Client: What is the starting design, and how does it sit on its target?

Consultant: It is a nanobody against a MoaD/ThiS family protein, with each chain numbered sequentially.

Target: MSNVSVKVLLFATFRKKYGSKELTIECDGTLKGLIESASRILGGEFYSDVYNSERGMVRDDLIFTVNGRNIKDLKGDIELKDGDVVAIFPPLAGGINSSKLIEV

Starting nanobody: QVQLVETGGGLVQAGGSLRLSCAASGSTDDIELMGWFRQAPGKEREFVATIIVEVGATYYADSVKGRFTISRDNGKNMVYLQMHSLKPEDTAIYYCAADVYDPNSDSYLTRYWGQGTQVTVSS

Predicted structure:
């Protein structure tokens, strides 16, 4: 078993809340493992900000991409690889997914 | 703090193609999103497409999916809208928008608009 090194980019409210635009995370290659590892660095609120424990998945009201591809468009369990780039764009006011992208 | 200039608008026949360009200048390092909106006469401005600049993830309005492609240059200061299979319903002023990280704003993003470029699709 070997860890992978993943770059995590934070945007907007996450960038402000956690004080970082970018960080490098060593993890087991799973999305949950990445989020757990990032939480140990950023603080425990990060886990609940990004992961829905009741449903066992990333929250569906934010944008979460791997190498520019939204995880909602990927099938099956996602395996992260060394050098992958994860981007996390938070829910905006009202909790509507992608609402800032389309707001006039 | 950020200035946006659109180019590439014009008159085109239905079924034709156009490529719009948007050049960003000023304090561009903290641009998180760039995108296109449009406004037809007598209608409200509506979303067309956006890109998360740093990672290249793209999103489109349903009315343009499969016909329009948003892209960026390597420097992330230019964004393009390639439009194919144009319809009279696409006639509008097209506006470039940029969302810049701003820790002092309500949503931590401040949006800047370009002046717009006219696209007219004749039947």
């Amino acid at each position: 078993m070997s860890n992978v090194s993943v770059k995590v980019l934070l945007f907007a409210t996450f960038r402000k809340k956690y004080g970082s635009k970018e960080l490098t995370i060593e993890c087991d290659g799973t999305l949950k493992g990445l989020i757990e590892s990032a939480s140990r660095i950023l603080g425990g609120e990060f886990y609940s900000d990004v992961y829905n424990s009741e449903r066992g998945m990333v929250r569906d009201d934010l944008i979460f991409t791997v190498n520019g591809r939204n995880i909602k468009d990927l099938k099956g369990d996602i395996e992260l690889k060394d050098g992958d780039v994860v981007a996390i764009f938070p829910p905006l006011a009202g909790g509507i997914n992608s609402s800032k992208l389309i707001e006039v | 703090q950020v200035q946006l200039v659109e180019t590439g608008g014009g008159l085109v026949q239905a079924g034709g193609s156009l490529r719009l360009s948007c050049a960003a200048s000023g304090s561009t390092d903290d641009i998180e999103l760039m995108g296109w909106f449009r406004q037809a006469p007598g209608k409200e401005r509506e979303f067309v497409a956006t890109i998360i600049v740093e990672v290249g993830a793209t999103y489109y309005a349903d009315s343009v999916k499969g016909r329009f492609t948003i892209s960026r240059d390597n420097g992330k200061n230019m964004v393009y809208l390639q439009m194919h299979s144009l319809k009279p319903e696409d006639t509008a002023i097209y506006y470039c928008a940029a969302d810049v990280y701003d820790p002092n704003s309500d949503s931590y993003l401040t949006r800047y608009w370009g002046q717009g470029t006219q696209v007219t699709v004749s039947s």

The binder's CDR1 and CDR3 meet the target's F11, A12 and helical T13, R15 and K16. CDR2 lies across strand residues including L9 and A87, while the framework holds the target's tail, I102 to V104. All structures and outcomes here are predictions, untested by experiment.

Client: The first design combines E54D and Y101E. In the binder, E54 touches the target's L9 and pairs with K21 near E22, while Y101 rests against A12, R15 and K16. What happens?

Consultant: Computed binding goes down sharply, and no reliable pose emerges. Losing the aromatic ring may matter, but the two effects cannot be separated.

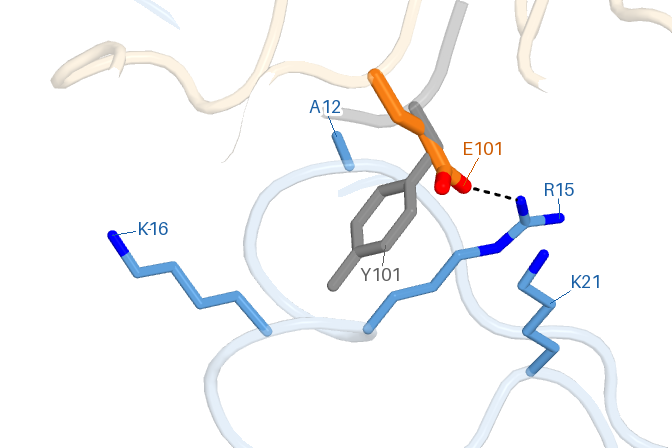
Y101E, old side chain gray and new orange, with target residues A12, R15, K16 and K21 in blue. The close-ups each come from a single predicted structure, whose polar contacts are dashed; some don't hold up in repeat predictions, and the text doesn't count them.

Client: What about E54A alone, removing that CDR2 salt bridge to K21?

Consultant: It is predicted to be tolerated, with no gain. Alanine touches the target's F11, and the binder's V55 reaches G68. Escaping repulsion from E22 may offset the lost bridge. The parent, meaning the best design so far, stays.

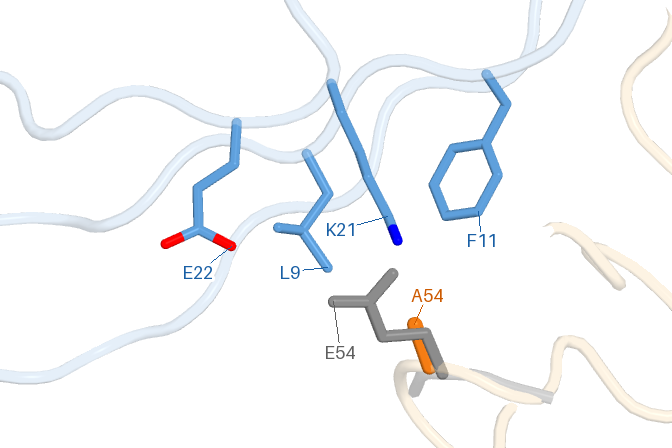
E54A with target L9, F11, K21 and E22.

Client: And D99G with Y101F, both in CDR3? D99 has no lasting target contact; Y101 covers A12, R15 and K16.

Consultant: This design scores far below the parent and has no dependable pose. Glycine might loosen the loop, or the tyrosine hydroxyl might matter.

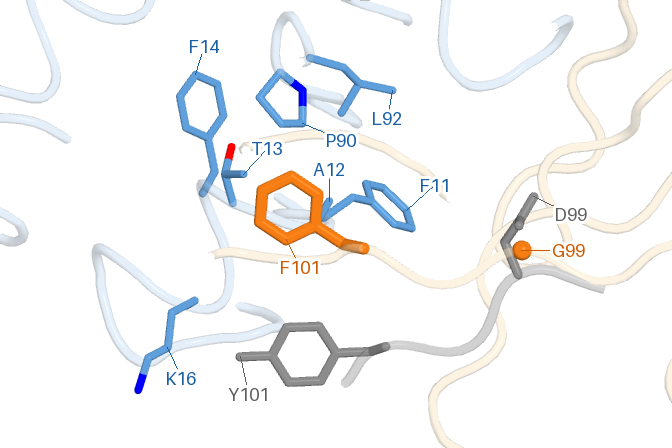
Y101F and D99G, overlaid on the parent's pose, with target F11, A12, T13 and K16.

Client: How about T58G with S107K? T58 in CDR2 makes no consistent contact, and S107 in CDR3 grazes A12 and T13.

Consultant: Predicted affinity increases, making this the parent. G58 stays clear of the target, K107 only brushes T13, and the binder's I52 gains contact with F89. Glycine may let CDR2 settle differently, though neither substitution is isolated here.

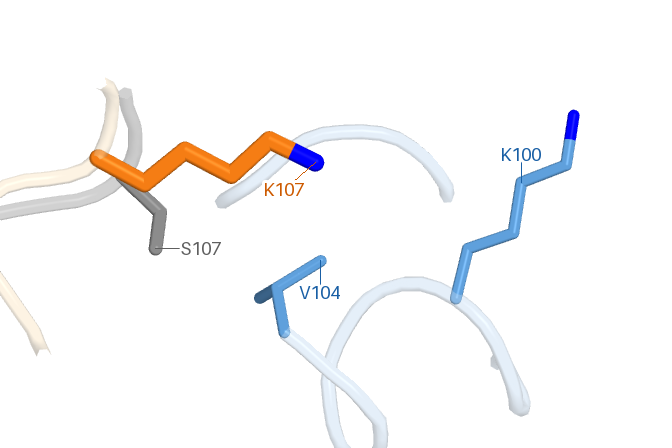
S107K with target K100 and V104.

Client: In CDR3, L109 sits against the target's A12. What does L109I do?

Consultant: It is predicted to be severely damaging. The pose shifts, leaving I109 skimming E103; the binder's K107 meets E103 too, and its F47 loses I102. Branching next to the backbone probably fits poorly here.

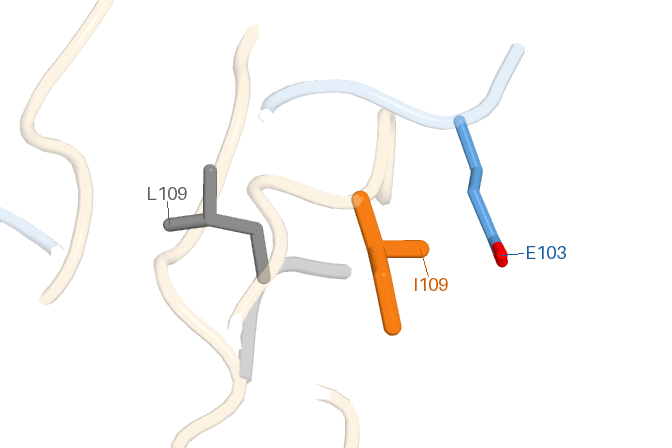
L109I with target E103, the old binder overlaid on the new pose.

Client: What does E54A do in this parent, where E54 still contacts L9 and K21 near E22?

Consultant: Computed binding is essentially unchanged, and the substitution is not kept. Again alanine meets F11 and V55 picks up G68, suggesting the salt bridge is dispensable.

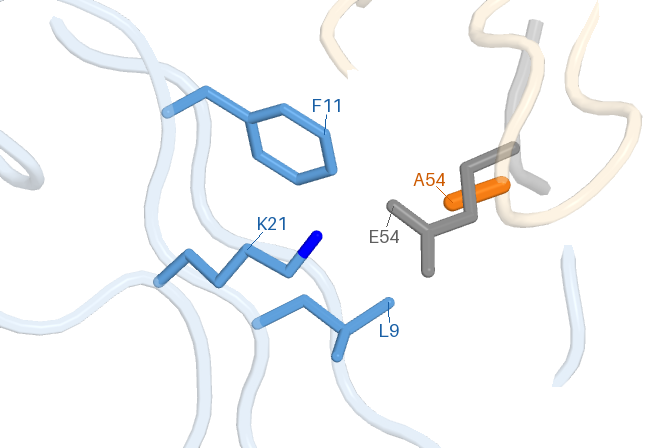
E54A with target L9, F11 and K21.

Client: Next is V55W with D99F. V55 in CDR2 leans on the target's A87, while D99 has no regular partner.

Consultant: The pair is computed to be highly unfavorable, with no trustworthy pose. Tryptophan could crowd the target's strands, or phenylalanine could disturb CDR3.

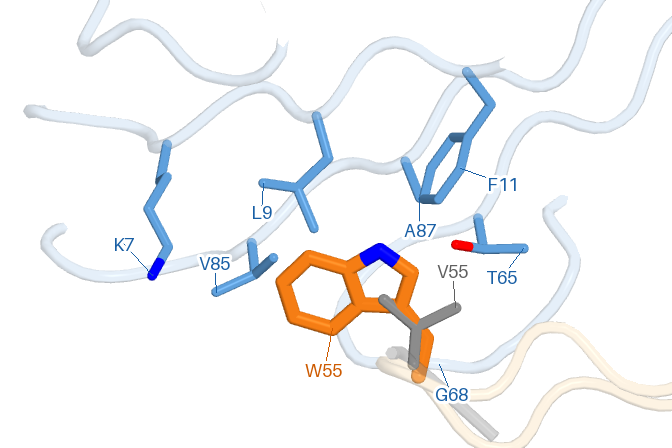
V55W, overlaid on the parent's pose, with target L9, F11, T65 and A87.

Client: And L109V, shortening the side chain against A12?

Consultant: Predicted affinity decreases steeply, and the binder cannot be placed with confidence. Valine branches early, like isoleucine, so leucine's shape seems to matter beyond its hydrophobicity.

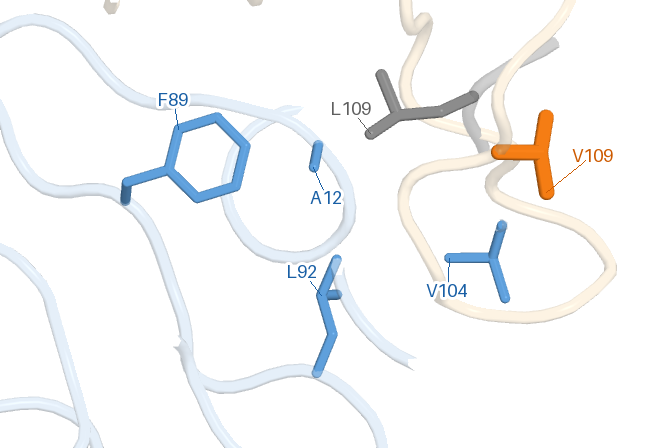
L109V, overlaid on the parent's pose, with target A12, F89, L92 and V104.

Client: What of E32M with P103N? E32 in CDR1 touches F11, hydrogen-bonds to A12's backbone and pairs with R15. P103 in CDR3 just reaches K16.

Consultant: Computed binding goes down a long way, leaving the pose unresolved. Methionine cannot replace the carboxylate's polar bonds, a plausible cause, but losing proline could also relax CDR3.

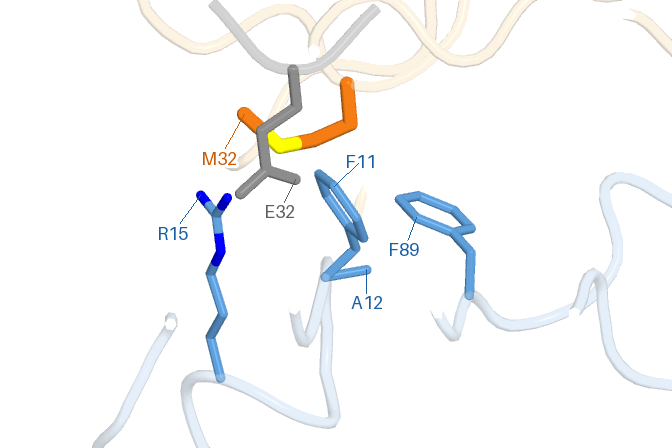
E32M with target F11, A12, R15 and F89.

Client: K107 only brushes the target's T13. What if K107S restores the serine?

Consultant: That scores level with the parent, which keeps its lysine. Serine grazes A12, T13 and K100, and the binder's L33 and T50 gain contact with L101. This points to T58G as the likelier source of the earlier gain.

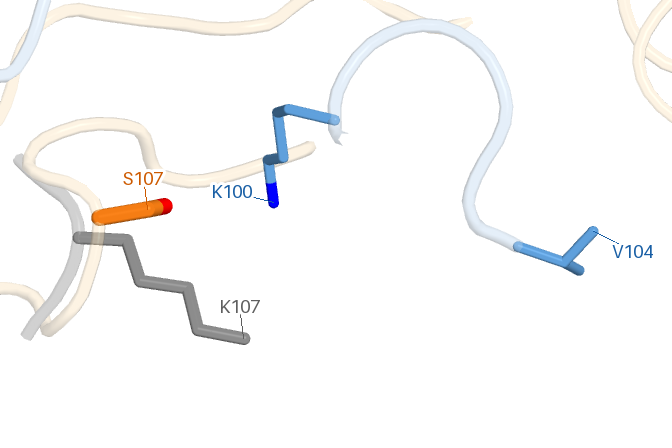
K107S with target K100 and V104.

Client: Its neighbor Y108 lies against the target's T13 and K16. How does Y108L fare?

Consultant: It scores below the parent. Leucine touches the same two residues, so the contacts do not explain the drop.

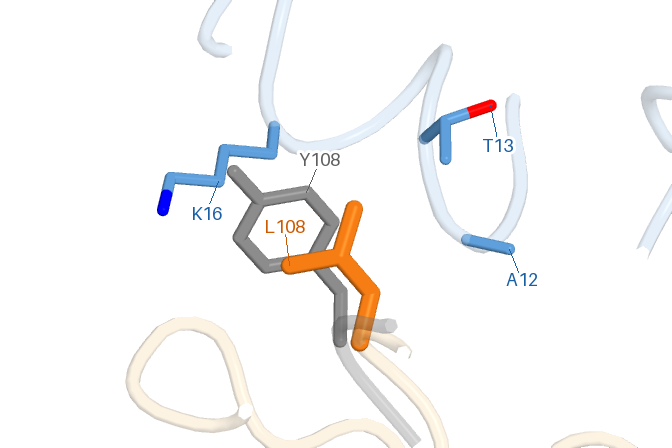
Y108L with target A12, T13 and K16.

Client: And Y101Q alone, replacing the ring over A12, R15 and K16?

Consultant: It is predicted to be very damaging. Glutamine hydrogen-bonds to R15 but loses the packing. Although the binder's K107 reaches A93, its D30 loses the salt bridge to R15, and R111 its hydrogen bond to E103's backbone. The ring probably steadies the wider interface.

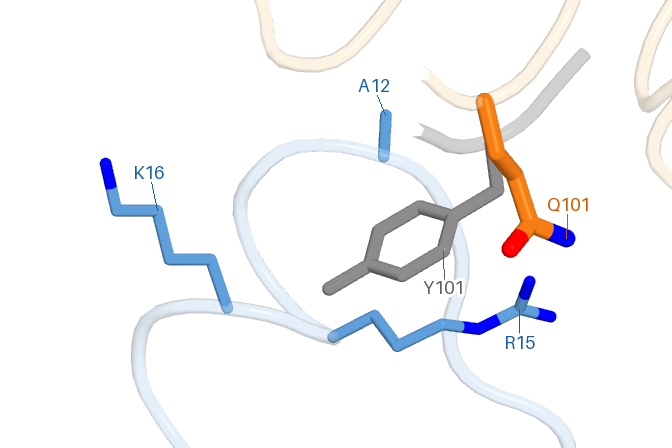
Y101Q with target A12, R15 and K16.

Client: What about E32K with Y101W? Both original residues contact A12 and R15, with E32 also on F11 and Y101 on K16.

Consultant: Predicted affinity decreases greatly. In a different pose, K32 touches F89 and sits near the like-charged R15, while W101 keeps only A12. Repulsion, extra bulk or both could be responsible.

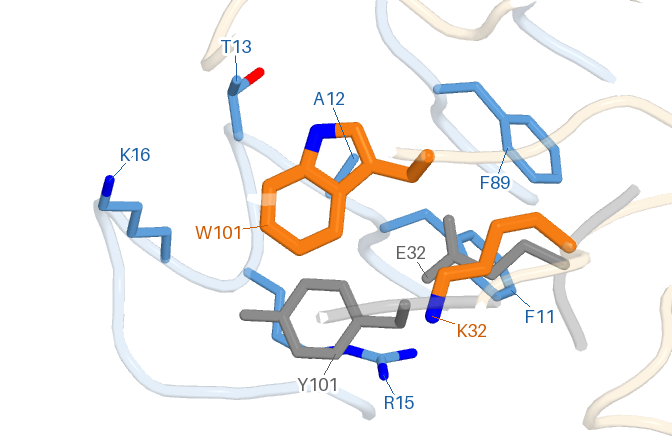
E32K and Y101W with target F11, A12, R15, K16 and F89.

Client: Y108A trims the tyrosine on T13 and K16 to a methyl group. What follows?

Consultant: Computed binding goes up, and this becomes the parent. Alanine contacts A12, T13 and K16, and the backbones of the binder's P103 and S105 now hydrogen-bond to K16. A small side chain seems to let CDR3 close around that lysine, as tyrosine and leucine may not.

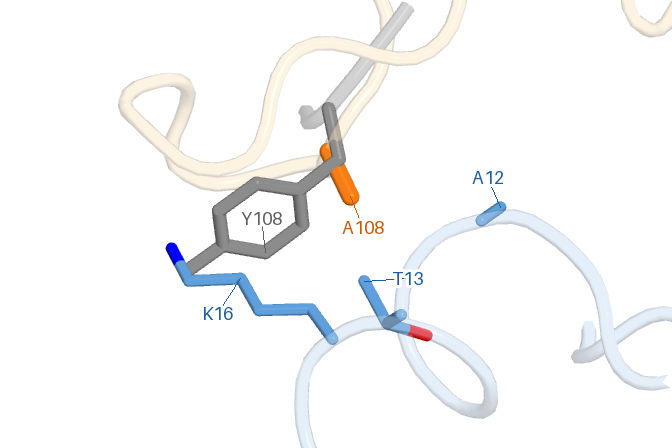
Y108A with target A12, T13 and K16.

Client: In the same loop, D106 lightly touches T13 and K16. What about D106P?

Consultant: It is predicted to be tolerated but brings no advantage, so D106 stays. Proline only skims T13, suggesting a peripheral position where the charge adds little.

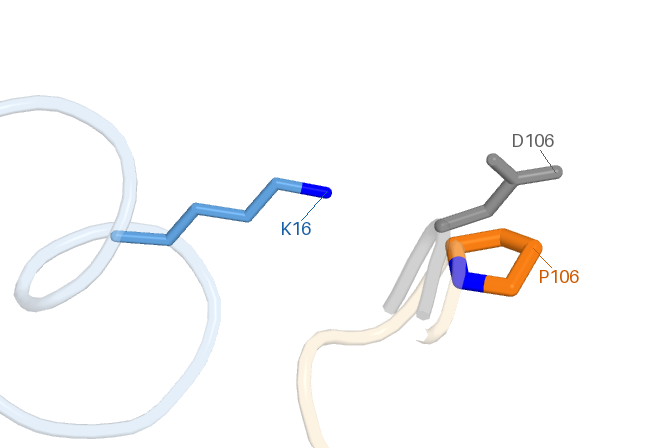
D106P with target K16.

Client: And D30Q in CDR1, where the aspartate forms a salt bridge with R15?

Consultant: Predicted affinity holds steady, and the parent is retained. Glutamine hydrogen-bonds to R15, so a neutral polar partner appears sufficient here.

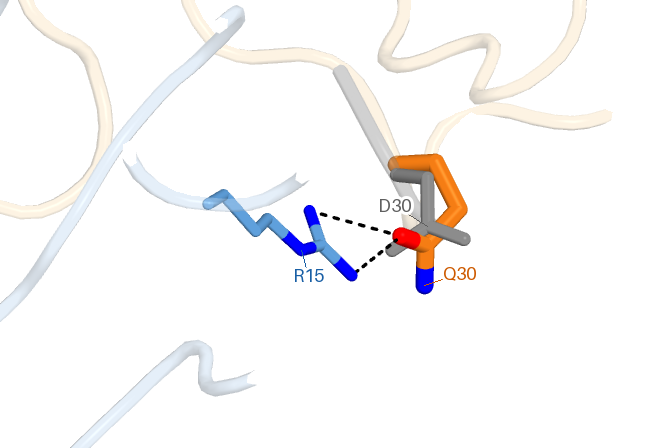
D30Q with target R15.

Client: How does I52D with Y101F do? I52 in CDR2 nestles against F11 and F89, and Y101 still spans A12, R15 and K16.

Consultant: The combination is computed to be strongly unfavorable. The binder docks differently, with D52 bonding to A12's backbone and pairing with R15, and F101 on T13. A charge probably suits the two target phenylalanines poorly, though Y101F may contribute.

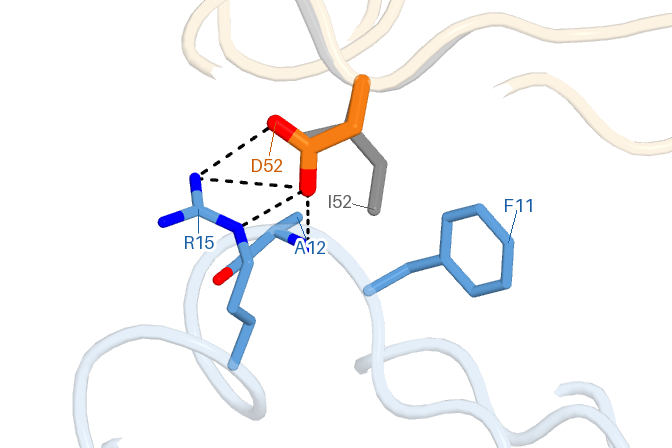
I52D with target F11, A12 and R15, the old binder overlaid on the new pose.

Client: And Y101D, putting an acid where the ring meets A12, R15 and K16?

Consultant: It scores far below the parent, even though aspartate forms salt bridges with R15 and K16. The pose shifts, bringing the binder's F47, T50 and A57 onto N97, I96 and T65. Meanwhile D30 loses R15, and P103 and A108 lose K16. Charge pairing apparently cannot replace the ring's broad packing.

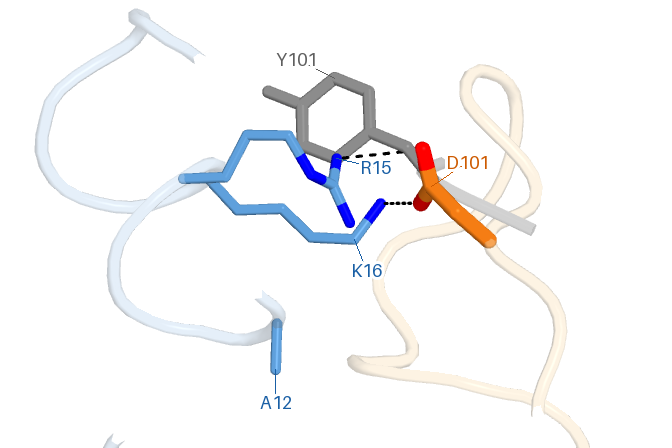
Y101D with target A12, R15 and K16.

Client: Which design is best overall?

Consultant: The one carrying T58G, S107K and Y108A. It scores far above the start, with a confidently modelled interface in which K107 now pairs with the target's E103.

Final nanobody: QVQLVETGGGLVQAGGSLRLSCAASGSTDDIELMGWFRQAPGKEREFVATIIVEVGAGYYADSVKGRFTISRDNGKNMVYLQMHSLKPEDTAIYYCAADVYDPNSDKALTRYWGQGTQVTVSS

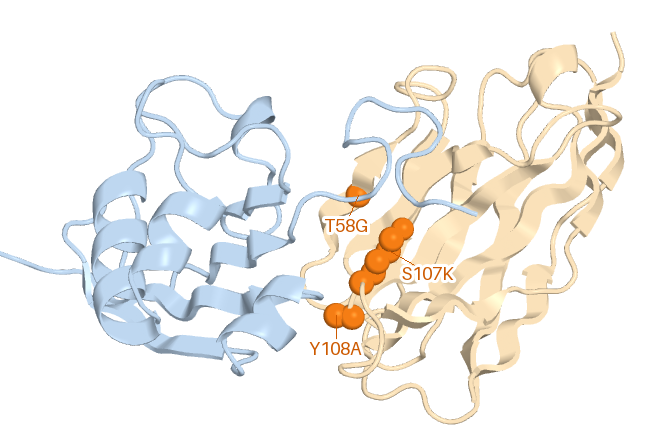
The final complex, target pale blue and binder pale orange, with side chains changed from the start as orange spheres.

Client: So what does this target want from a binder?

Consultant: The predictions favor a close fit around the target's A12, R15 and K16: tyrosine at binder position 101, leucine at 109, and a small alanine at 108, with CDR3's backbone bonding to K16. They also support keeping E32 against R15 and hydrophobic I52 against F11 and F89, though both were changed only in pairs. Glycine at 58 probably helps indirectly. The framework's F37, R45, F47 and W113 hold the target's tail in the model but were never varied.

Positions 30, 54, 106 and 107 accept the alternatives tried. The predictions argue against trading the ring at 101 for a small polar or acidic group, early branching at 109, bulk at 108 and, less certainly, positive charge at 32.